The surface covered by this 82-residue minibinder ran along the N-terminal strand of its target, a plasmid stabilization protein from Alphaproteobacteria, and across neighbouring helices, where hydrophobic side chains lay among several arginines.

Target sequence: MPHALIVSRPAADDIASAARWLRQPGSGQTASQRLKLIRRAITDLQFSPLMWPIGDHPGVRERPVRGYRILYTFAPSNTGSWGTVTVLRVFGPGQDRSDL

Starting binder sequence: DKEIVELQRLVLLGDNFKEALKKAKDFKKNHPNASKYKEILENLIQLAEVFEGEIEDEDEKEAMEEFIELLRGMISGISSSQ

A model of the two together, with the target as the first chain:
Amino acid sequence: MPHALIVSRPAADDIASAARWLRQPGSGQTASQRLKLIRRAITDLQFSPLMWPIGDHPGVRERPVRGYRILYTFAPSNTGSWGTVTVLRVFGPGQDRSDL
Amino acid sequence: DKEIVELQRLVLLGDNFKEALKKAKDFKKNHPNASKYKEILENLIQLAEVFEGEIEDEDEKEAMEEFIELLRGMISGISSSQ
């Protein structure tokens, strides 16, 4: 059963910034593929939120995708069927991870 | 539950708001009381508004605007019952 997905405002801004960077002329099909994979990886967390390990921050899991890292949390429900995945940030290559 | 997940997927992929609009209309039809989805619907509007600057196709932009308005209408209906 898929879980609820909430994308925080900082994470939404991160995704929009990645889209603008990856759509610049000269980026080609590889950049477009990377953006598509990042967005798909976010949606996939609704089905497998526990598959990726806790990273540098307590309670925050990290999924790597093509040089980006999706930082998220998962809160299971007391009934066990409708938990919530919250995407906190989508960091690109070399971005400072200390600011959540 | 599968319907809201598909809406979230379509908005996050951001490349087919005509389909997102179609699915949102079906969602509204199938969920006349959508109160348990209020936070998700609010988040979908936020995502669509953030991604608005990325849409170059005028037909897709119109579909996104209709999508946002439809979701705002559903949320307004929930709020009036509180």
């Amino acid at each position: 059963m898929p879980h609820a997905l909430i994308v925080s405002r900082p994470a939404a801004d991160d995704i929009a910034s990645a889209a603008r960077w990856l759509r610049q002329p000269g980026s080609g099909q590889t950049a477009s593929q990377r953006l598509k994979l990042i967005r798909r990886a976010i949606t996939d967390l609704q089905f497998s939120p526990l598959m990726w390990p806790i990273g540098d921050h307590p309670g925050v899991r990290e999924r790597p995708v093509r040089g980006y890292r999706i930082l998220y949390t998962f809160a299971p429900s007391n009934t066990g069927s409708w938990g919530t995945v919250t995407v906190l940030r989508v960091f690109g290559p070399g971005q400072d991870r200390s600011d959540l | 539950d599968k319907e809201i997940v598909e809406l979230q997927r379509l908005v996050l992929l951001g490349d087919n708001f005509k389909e997102a609009l179609k699915k949102a209309k079906d969602f509204k039809k199938n969920h006349p009381n959508a109160s348990k989805y209020k936070e998700i619907l609010e988040n979908l509007i936020q995502l669509a508004e953030v991604f608005e600057g990325e849409i170059e196709d005028e037909d897709e932009k119109e579909a996104m605007e209709e999508f946002i308005e439809l979701l705002r209408g559903m949320i307004s209906g929930i709020s009036s019952s509180q």

Binder helix 1 lay against target L5, R39, I42, T43 and Q46, while helix 3 extended from target I6 and V7 past A12 and I15 to R23. All structures and effects described here were computed by prediction, and none was measured. Each variant was made from the incumbent, the best design up to that point, and compared with it.

The first variant was V5A/R9M/E54H. Binder V5 had rested on target P2, Q46 and F47, and binder R9 on target T43, while E54 had touched target A19 and held R23 through a salt bridge and a backbone hydrogen bond. In the prediction, these substitutions rendered the binder less sticky toward the target. M9 kept its contact, but A5 only grazed target Q46, and H54 moved to target A16 and R20. Lost packing and the lost charge pair may both have contributed.

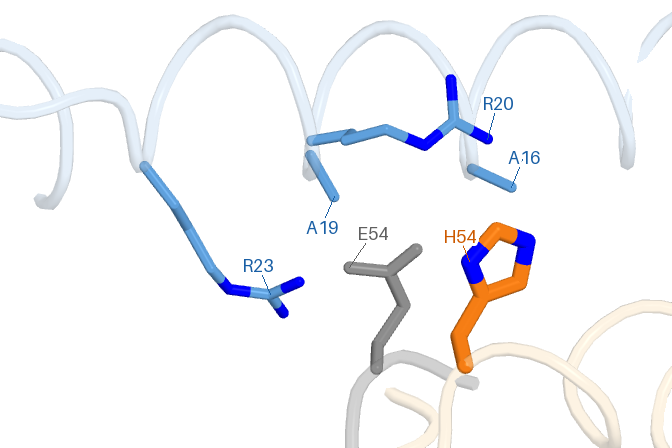
E54H is shown with the old side chain in gray, the new one in orange, and target A16, A19, R20 and R23 in blue. These views use one predicted model apiece and draw its polar contacts as dashes; the text goes by what most predictions agree on, which may be fewer bonds.

D1V/Q46I replaced an aspartate that touched target M1 and W82 and a glutamine that lay on target R9. With these substitutions, the modelled complex appeared about as stable as that of the incumbent, which was retained. V1 still met target W82, while I46 scarcely reached target R9, suggesting that neither original side chain was essential.

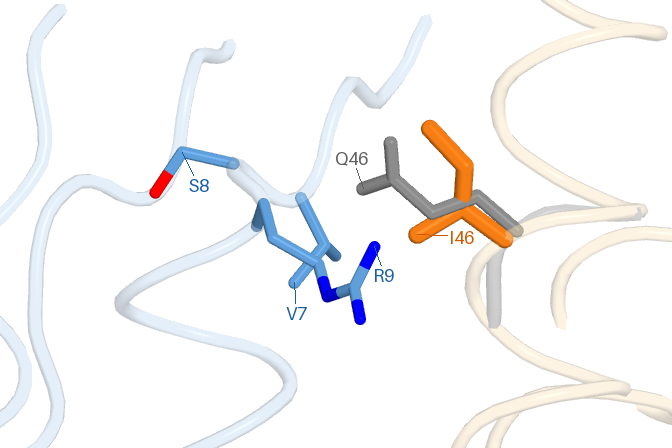
Q46I is shown beside target V7, S8 and R9.

In I4K/L13M/N43F, the original I4 had brushed target W82, L13 had contacted target R39, and N43 had lain over target I6 and V7, hydrogen-bonding to the V7 backbone. The variant was expected to show far weaker binding than the incumbent. No reliable bound arrangement emerged. Phenylalanine cannot reproduce the asparagine's hydrogen bond to the strand, a plausible cause that was not tested separately.

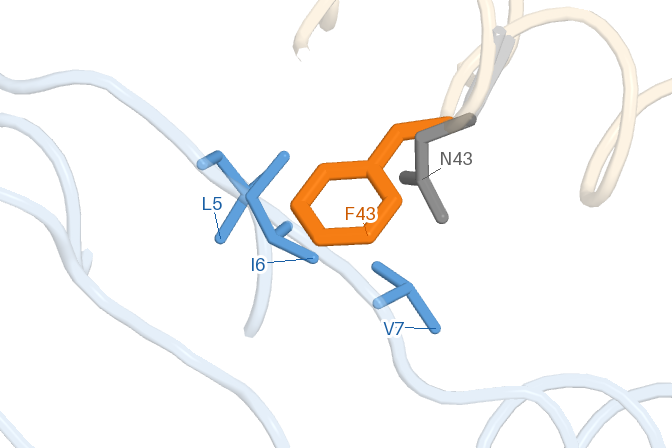
N43F is overlaid on the earlier design's pose, near target L5, I6 and V7.

L47A/V50F altered neighbouring turns of helix 3, where L47 contacted target V7 and A12, and V50 contacted target R9 and A12. When binding to the target was assessed, the variant was predicted to bind far less strongly than the incumbent. Its position on the target was uncertain. Alanine may have left a hydrophobic gap, and phenylalanine may have crowded the target helix.

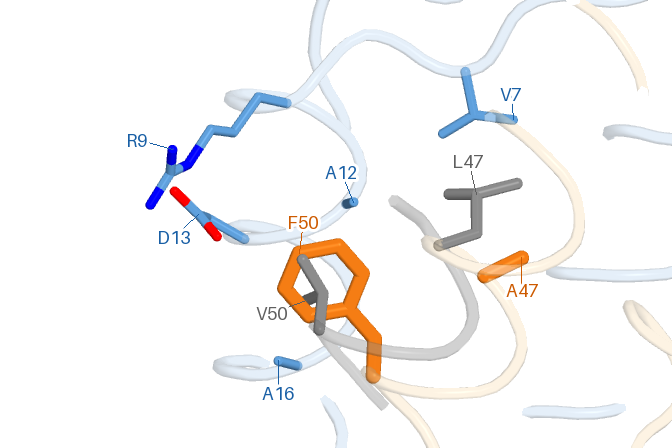
L47A and V50F are shown with target V7, R9, A12, D13 and A16.

L13K/L47A/E65K changed the leucine against target R39, the leucine against target V7 and A12, and a helix 4 glutamate with no lasting target contact. Together they made the binder far less sticky in the computation, which gave no dependable pose. Loss of leucine packing could explain this, as could a new positive charge beside target R39 and R40.

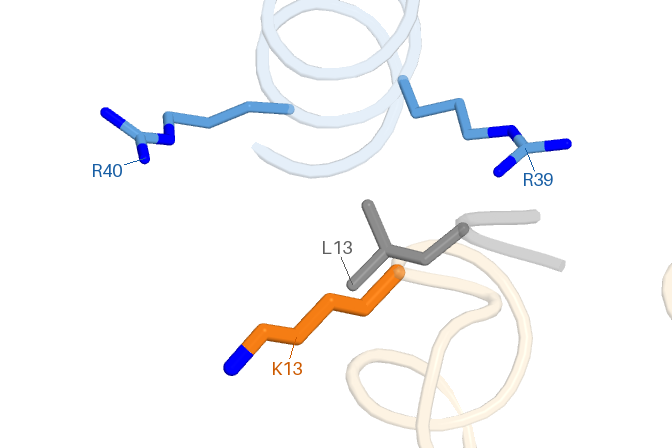
L13K is shown beside target R39 and R40.

Q8Y replaced a binder glutamine that lay on target L5 and hydrogen-bonded to both the L5 backbone and target Q46. Carrying Q8Y, the predicted complex appeared less stable than the incumbent's. The tyrosine reached target I6 and V7 instead and bonded to the V7 backbone, while binder N43 lost its packing on target V7 and binder F51 its contact with target I15. The larger ring probably intruded on space used by helix 3.

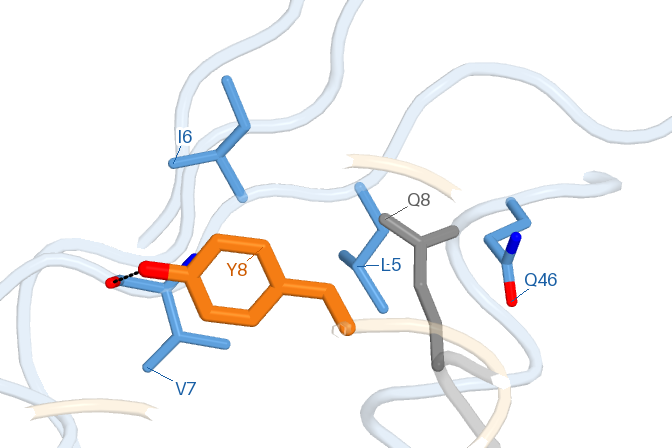
Q8Y is shown among target L5, I6, V7 and Q46.

K2F changed a lysine at the start of helix 1 that had no consistent partner on the target. Stronger binding than the incumbent's was predicted, and K2F was carried forward. The new phenylalanine rested on target P2. Aromatic rings pair well with proline, so the gain may have come from added nonpolar contact at the rim of the interface.

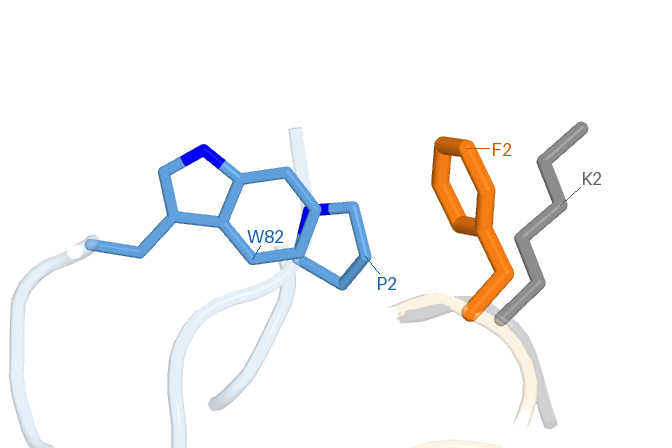
K2F is shown with target P2 and W82.

Q8N/L12V shortened two helix 1 side chains: Q8, bonded to target Q46 and the L5 backbone, and L12, seated on target L5, I42 and T43. This variant was computed to bind the target more strongly than the incumbent and took its place. N8 preserved the glutamine's interactions. V12 sat on target I42 and T43, and its backbone hydrogen-bonded to target R39, while that of binder L13 ceased to. Shorter side chains may have let the helix settle more snugly, though neither substitution could be credited alone.

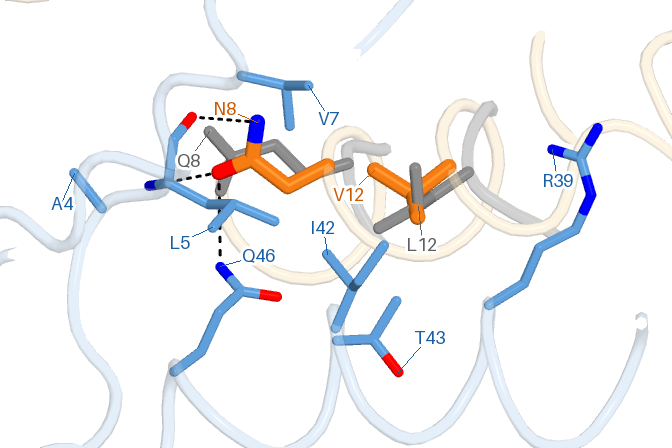
Q8N and L12V are shown with target L5, R39, I42, T43 and Q46.

I40T replaced a helix 3 isoleucine that, in the incumbent, touched target A4. As modelled, it left the binder about as sticky as before, and it was not kept. T40 only skimmed target I6. Binder N8 lost its hydrogen bond to target Q46, and the binder L13 backbone regained one to target R39, changes that may have offset each other.

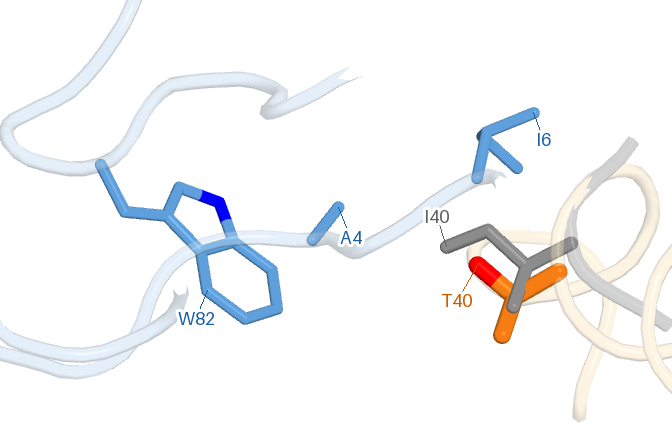
I40T is shown near target A4, I6 and W82.

V12Y/Q46W put aromatic residues where binder V12 met target R39, I42 and T43 and where binder Q46 met target R9. With both present, the computed complex appeared far less stable than the incumbent's. The binder could not be placed with confidence. Excess bulk at either site was a possible cause.

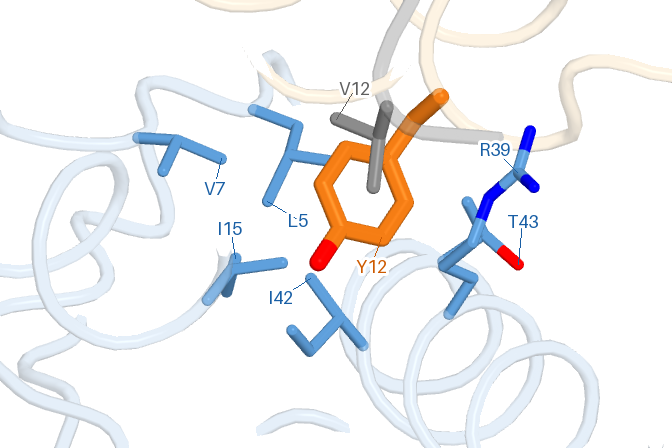
V12Y is shown among target L5, V7, I15, R39, I42 and T43.

Before D1N/Q46M/V50K, binder D1 only grazed target W82, binder Q46 lay on target R9, and V50 touched target R9 and A12. The variant was expected to show stronger binding and became the incumbent. N1 packed against target W82, M46 spanned target R9 and A12, and K50 retained target A12 while forming a salt bridge with target D13. The charge pair and broader methionine packing presumably outweighed the closeness of K50 to the like-charged target R9, although their separate contributions were unresolved.

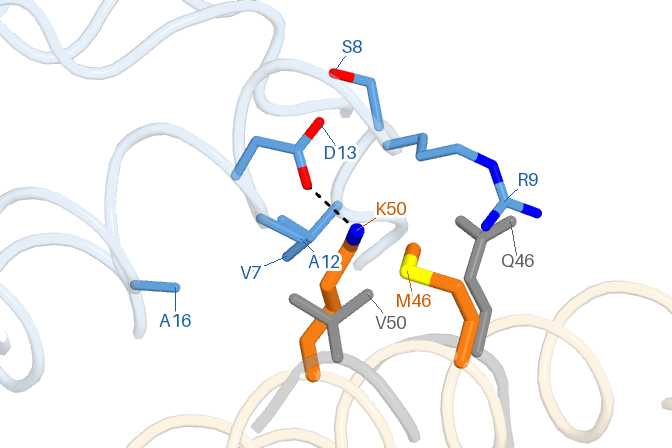
Q46M and V50K are shown with target R9, A12, D13 and A16.

M46V/L47A trimmed the methionine lying across target R9 and A12 and the leucine on target V7. On assessment, the variant was predicted to bind far less strongly than the incumbent, and no trustworthy pose was obtained. Every variant containing L47A had fared similarly, which pointed to a need for the leucine's bulk, but other substitutions always accompanied it.

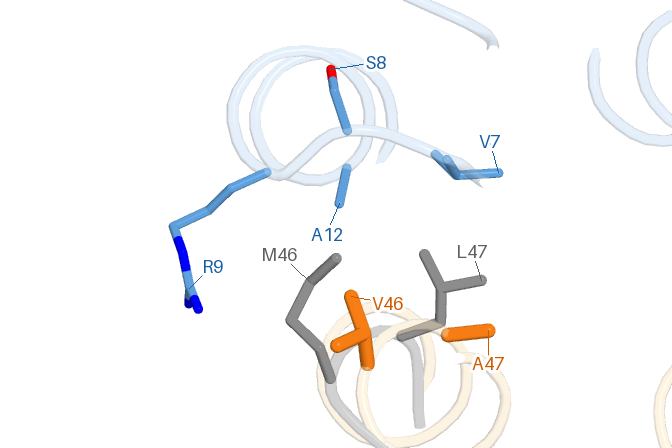
M46V and L47A are overlaid on the earlier design's pose, beside target V7, S8, R9 and A12.

N8Q/V12L restored the starting residues where N8 engaged target L5 and Q46 and V12 engaged target R39, I42 and T43. The reversal rendered the binder less sticky in the prediction. The hydrogen bonds survived, and the binder L13 backbone added one to target R39, but Q8 did not pack against target L5, nor L12 against target R39. Close fit therefore seemed to matter more here than an extra hydrogen bond.

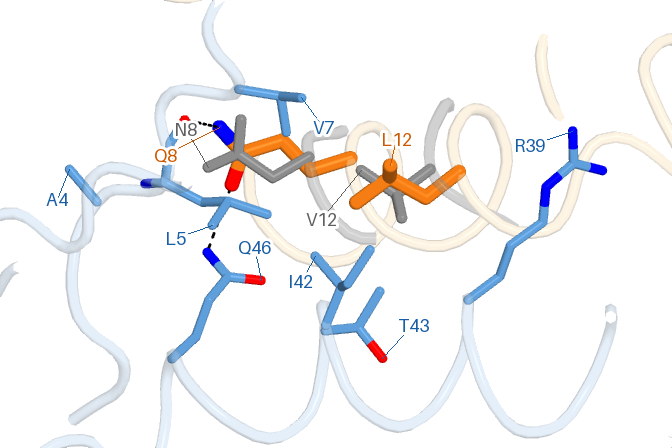
N8Q and V12L are shown with target L5, R39, I42, T43 and Q46.

N1W/V12Q/E54Q affected N1 on target W82, V12 on target R39, I42 and T43, and E54, which touched target A19 and R23 and now formed its salt bridge with target R39. Carrying these substitutions, the modelled complex appeared far less stable than the incumbent's, and its geometry was undetermined. Burial of a polar amide at position 12 and loss of charge at position 54 were plausible causes, and the bulky tryptophan could not be excluded.

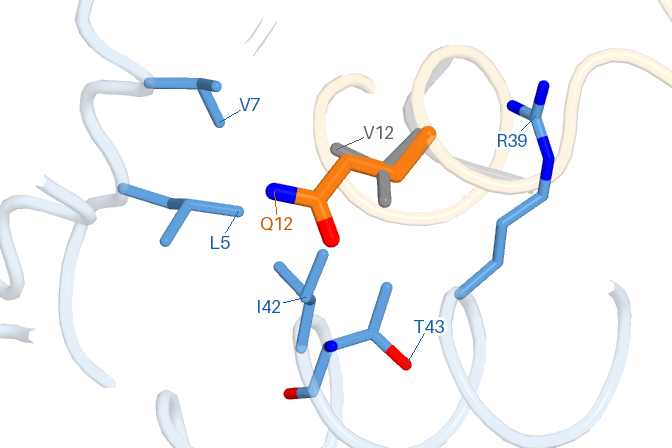
V12Q is overlaid on the earlier design's pose, among target L5, V7, R39, I42 and T43.

Q82N shortened the binder's C-terminal residue, which made no persistent contact with the target. Predicted binding was roughly on par with that of the incumbent, which stayed in place. N82 likewise found no steady partner, as expected for a loop position outside the interface.

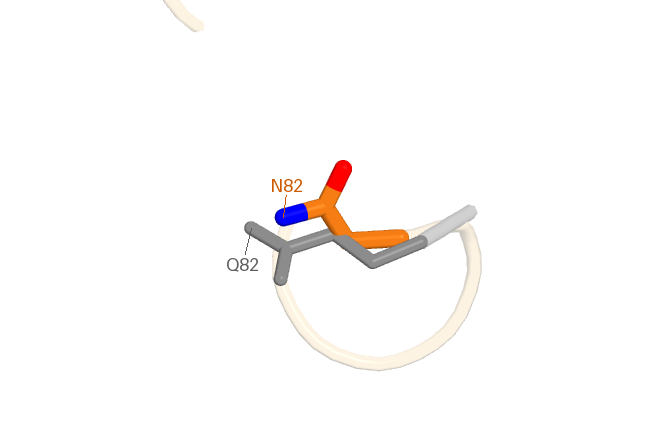
Q82N is shown with no target residue near enough to be drawn.

V12Y, made alone, replaced the valine nestled against target R39, I42 and T43. The variant was computed to bind the target far less strongly than the incumbent. The tyrosine kept those contacts and also reached target V7 and I15, but binder N8 lost its hydrogen bond to target Q46, binder R9 left target T43, and L13 no longer packed against target R39. The ring probably wedged helix 1 out of position, gaining contacts at its neighbours' expense.

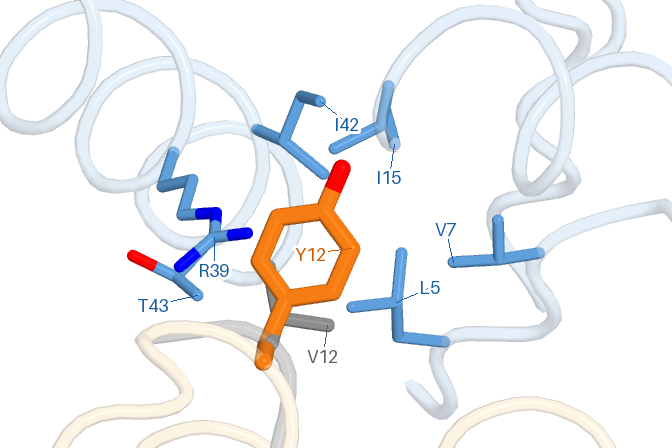
V12Y is shown with target L5, V7, I15, R39, I42 and T43.

In L13K/N43I/E54Q, the original L13 had lain along target R39 and R40, N43 had touched target I6 and bonded to the V7 backbone, and E54 had engaged target A19, R23 and R39. The substitutions made the binder far less sticky in the model, with no credible bound arrangement. Adding a positive charge and removing a negative one probably suited this arginine-rich surface poorly, and isoleucine offered no side-chain hydrogen bond to the strand.

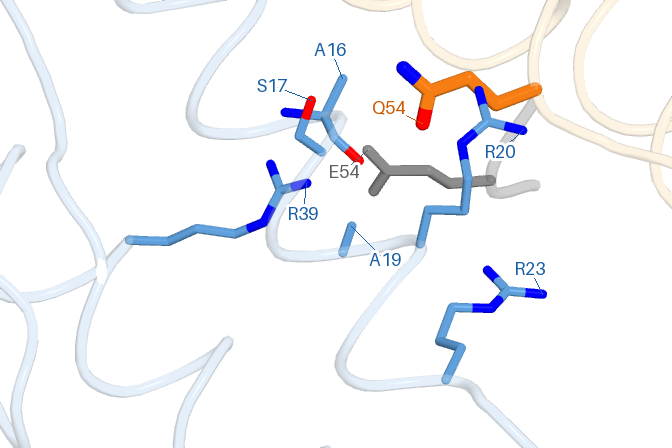
E54Q is overlaid on the earlier design's pose, near target A19, R20, R23 and R39.

L47E exchanged the leucine on target V7 for a glutamate. With L47E, the predicted complex appeared far less stable than the incumbent's. The binder's placement was too uncertain to assign contacts, but burying a carboxylate against nonpolar residues would be costly. This single substitution supported the inference from the L47A variants that the site needed a substantial hydrophobic side chain.

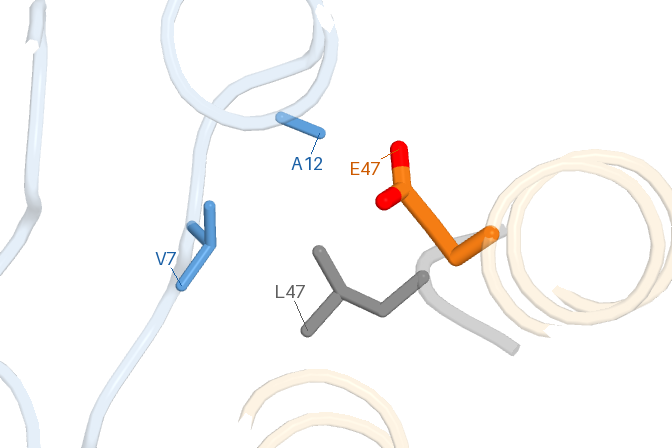
L47E is shown beside target V7 and A12.

The best design overall carried D1N/K2F/Q8N/L12V/Q46M/V50K. It was predicted to bind far better than the starting design, and its interface was modelled with confidence.

Final binder sequence: NFEIVELNRLVVLGDNFKEALKKAKDFKKNHPNASKYKEILENLIMLAEKFEGEIEDEDEKEAMEEFIELLRGMISGISSSQ

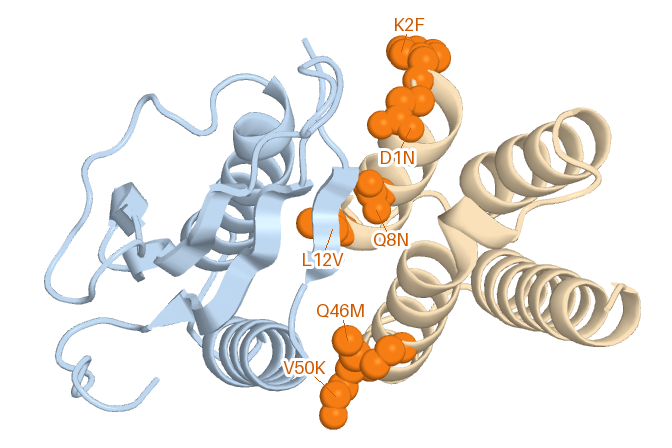
The final complex is shown with the target in pale blue, the binder in pale orange, and the side chains that differ from the start as orange spheres.

On helix 1, the predictions favored a compact pair: N8, hydrogen-bonded to target Q46 and the L5 backbone, and V12, fitted against target R39, I42 and T43, with binder L13 alongside on target R39 and R40. Phenylalanine at binder position 2 also helped, although its contact with target P2 did not persist in the final model.

On helix 3, they favored hydrophobic L47 against target V7 and, on evidence from combined substitutions only, an amide at position 43 bonded to the V7 backbone, methionine at 46 across target R9 and A12, lysine at 50 paired with target D13, and an acid at 54. In the final complex, binder E54 and E56 paired with target R39 and R23, respectively. Binder positions 1, 40 and 82 tolerated modest changes. The predictions disfavored tyrosine at binder positions 8 and 12 and an acid at 47, and, less certainly, alanine at 47, lysine at 13 and loss of the negative charge facing the target's arginines.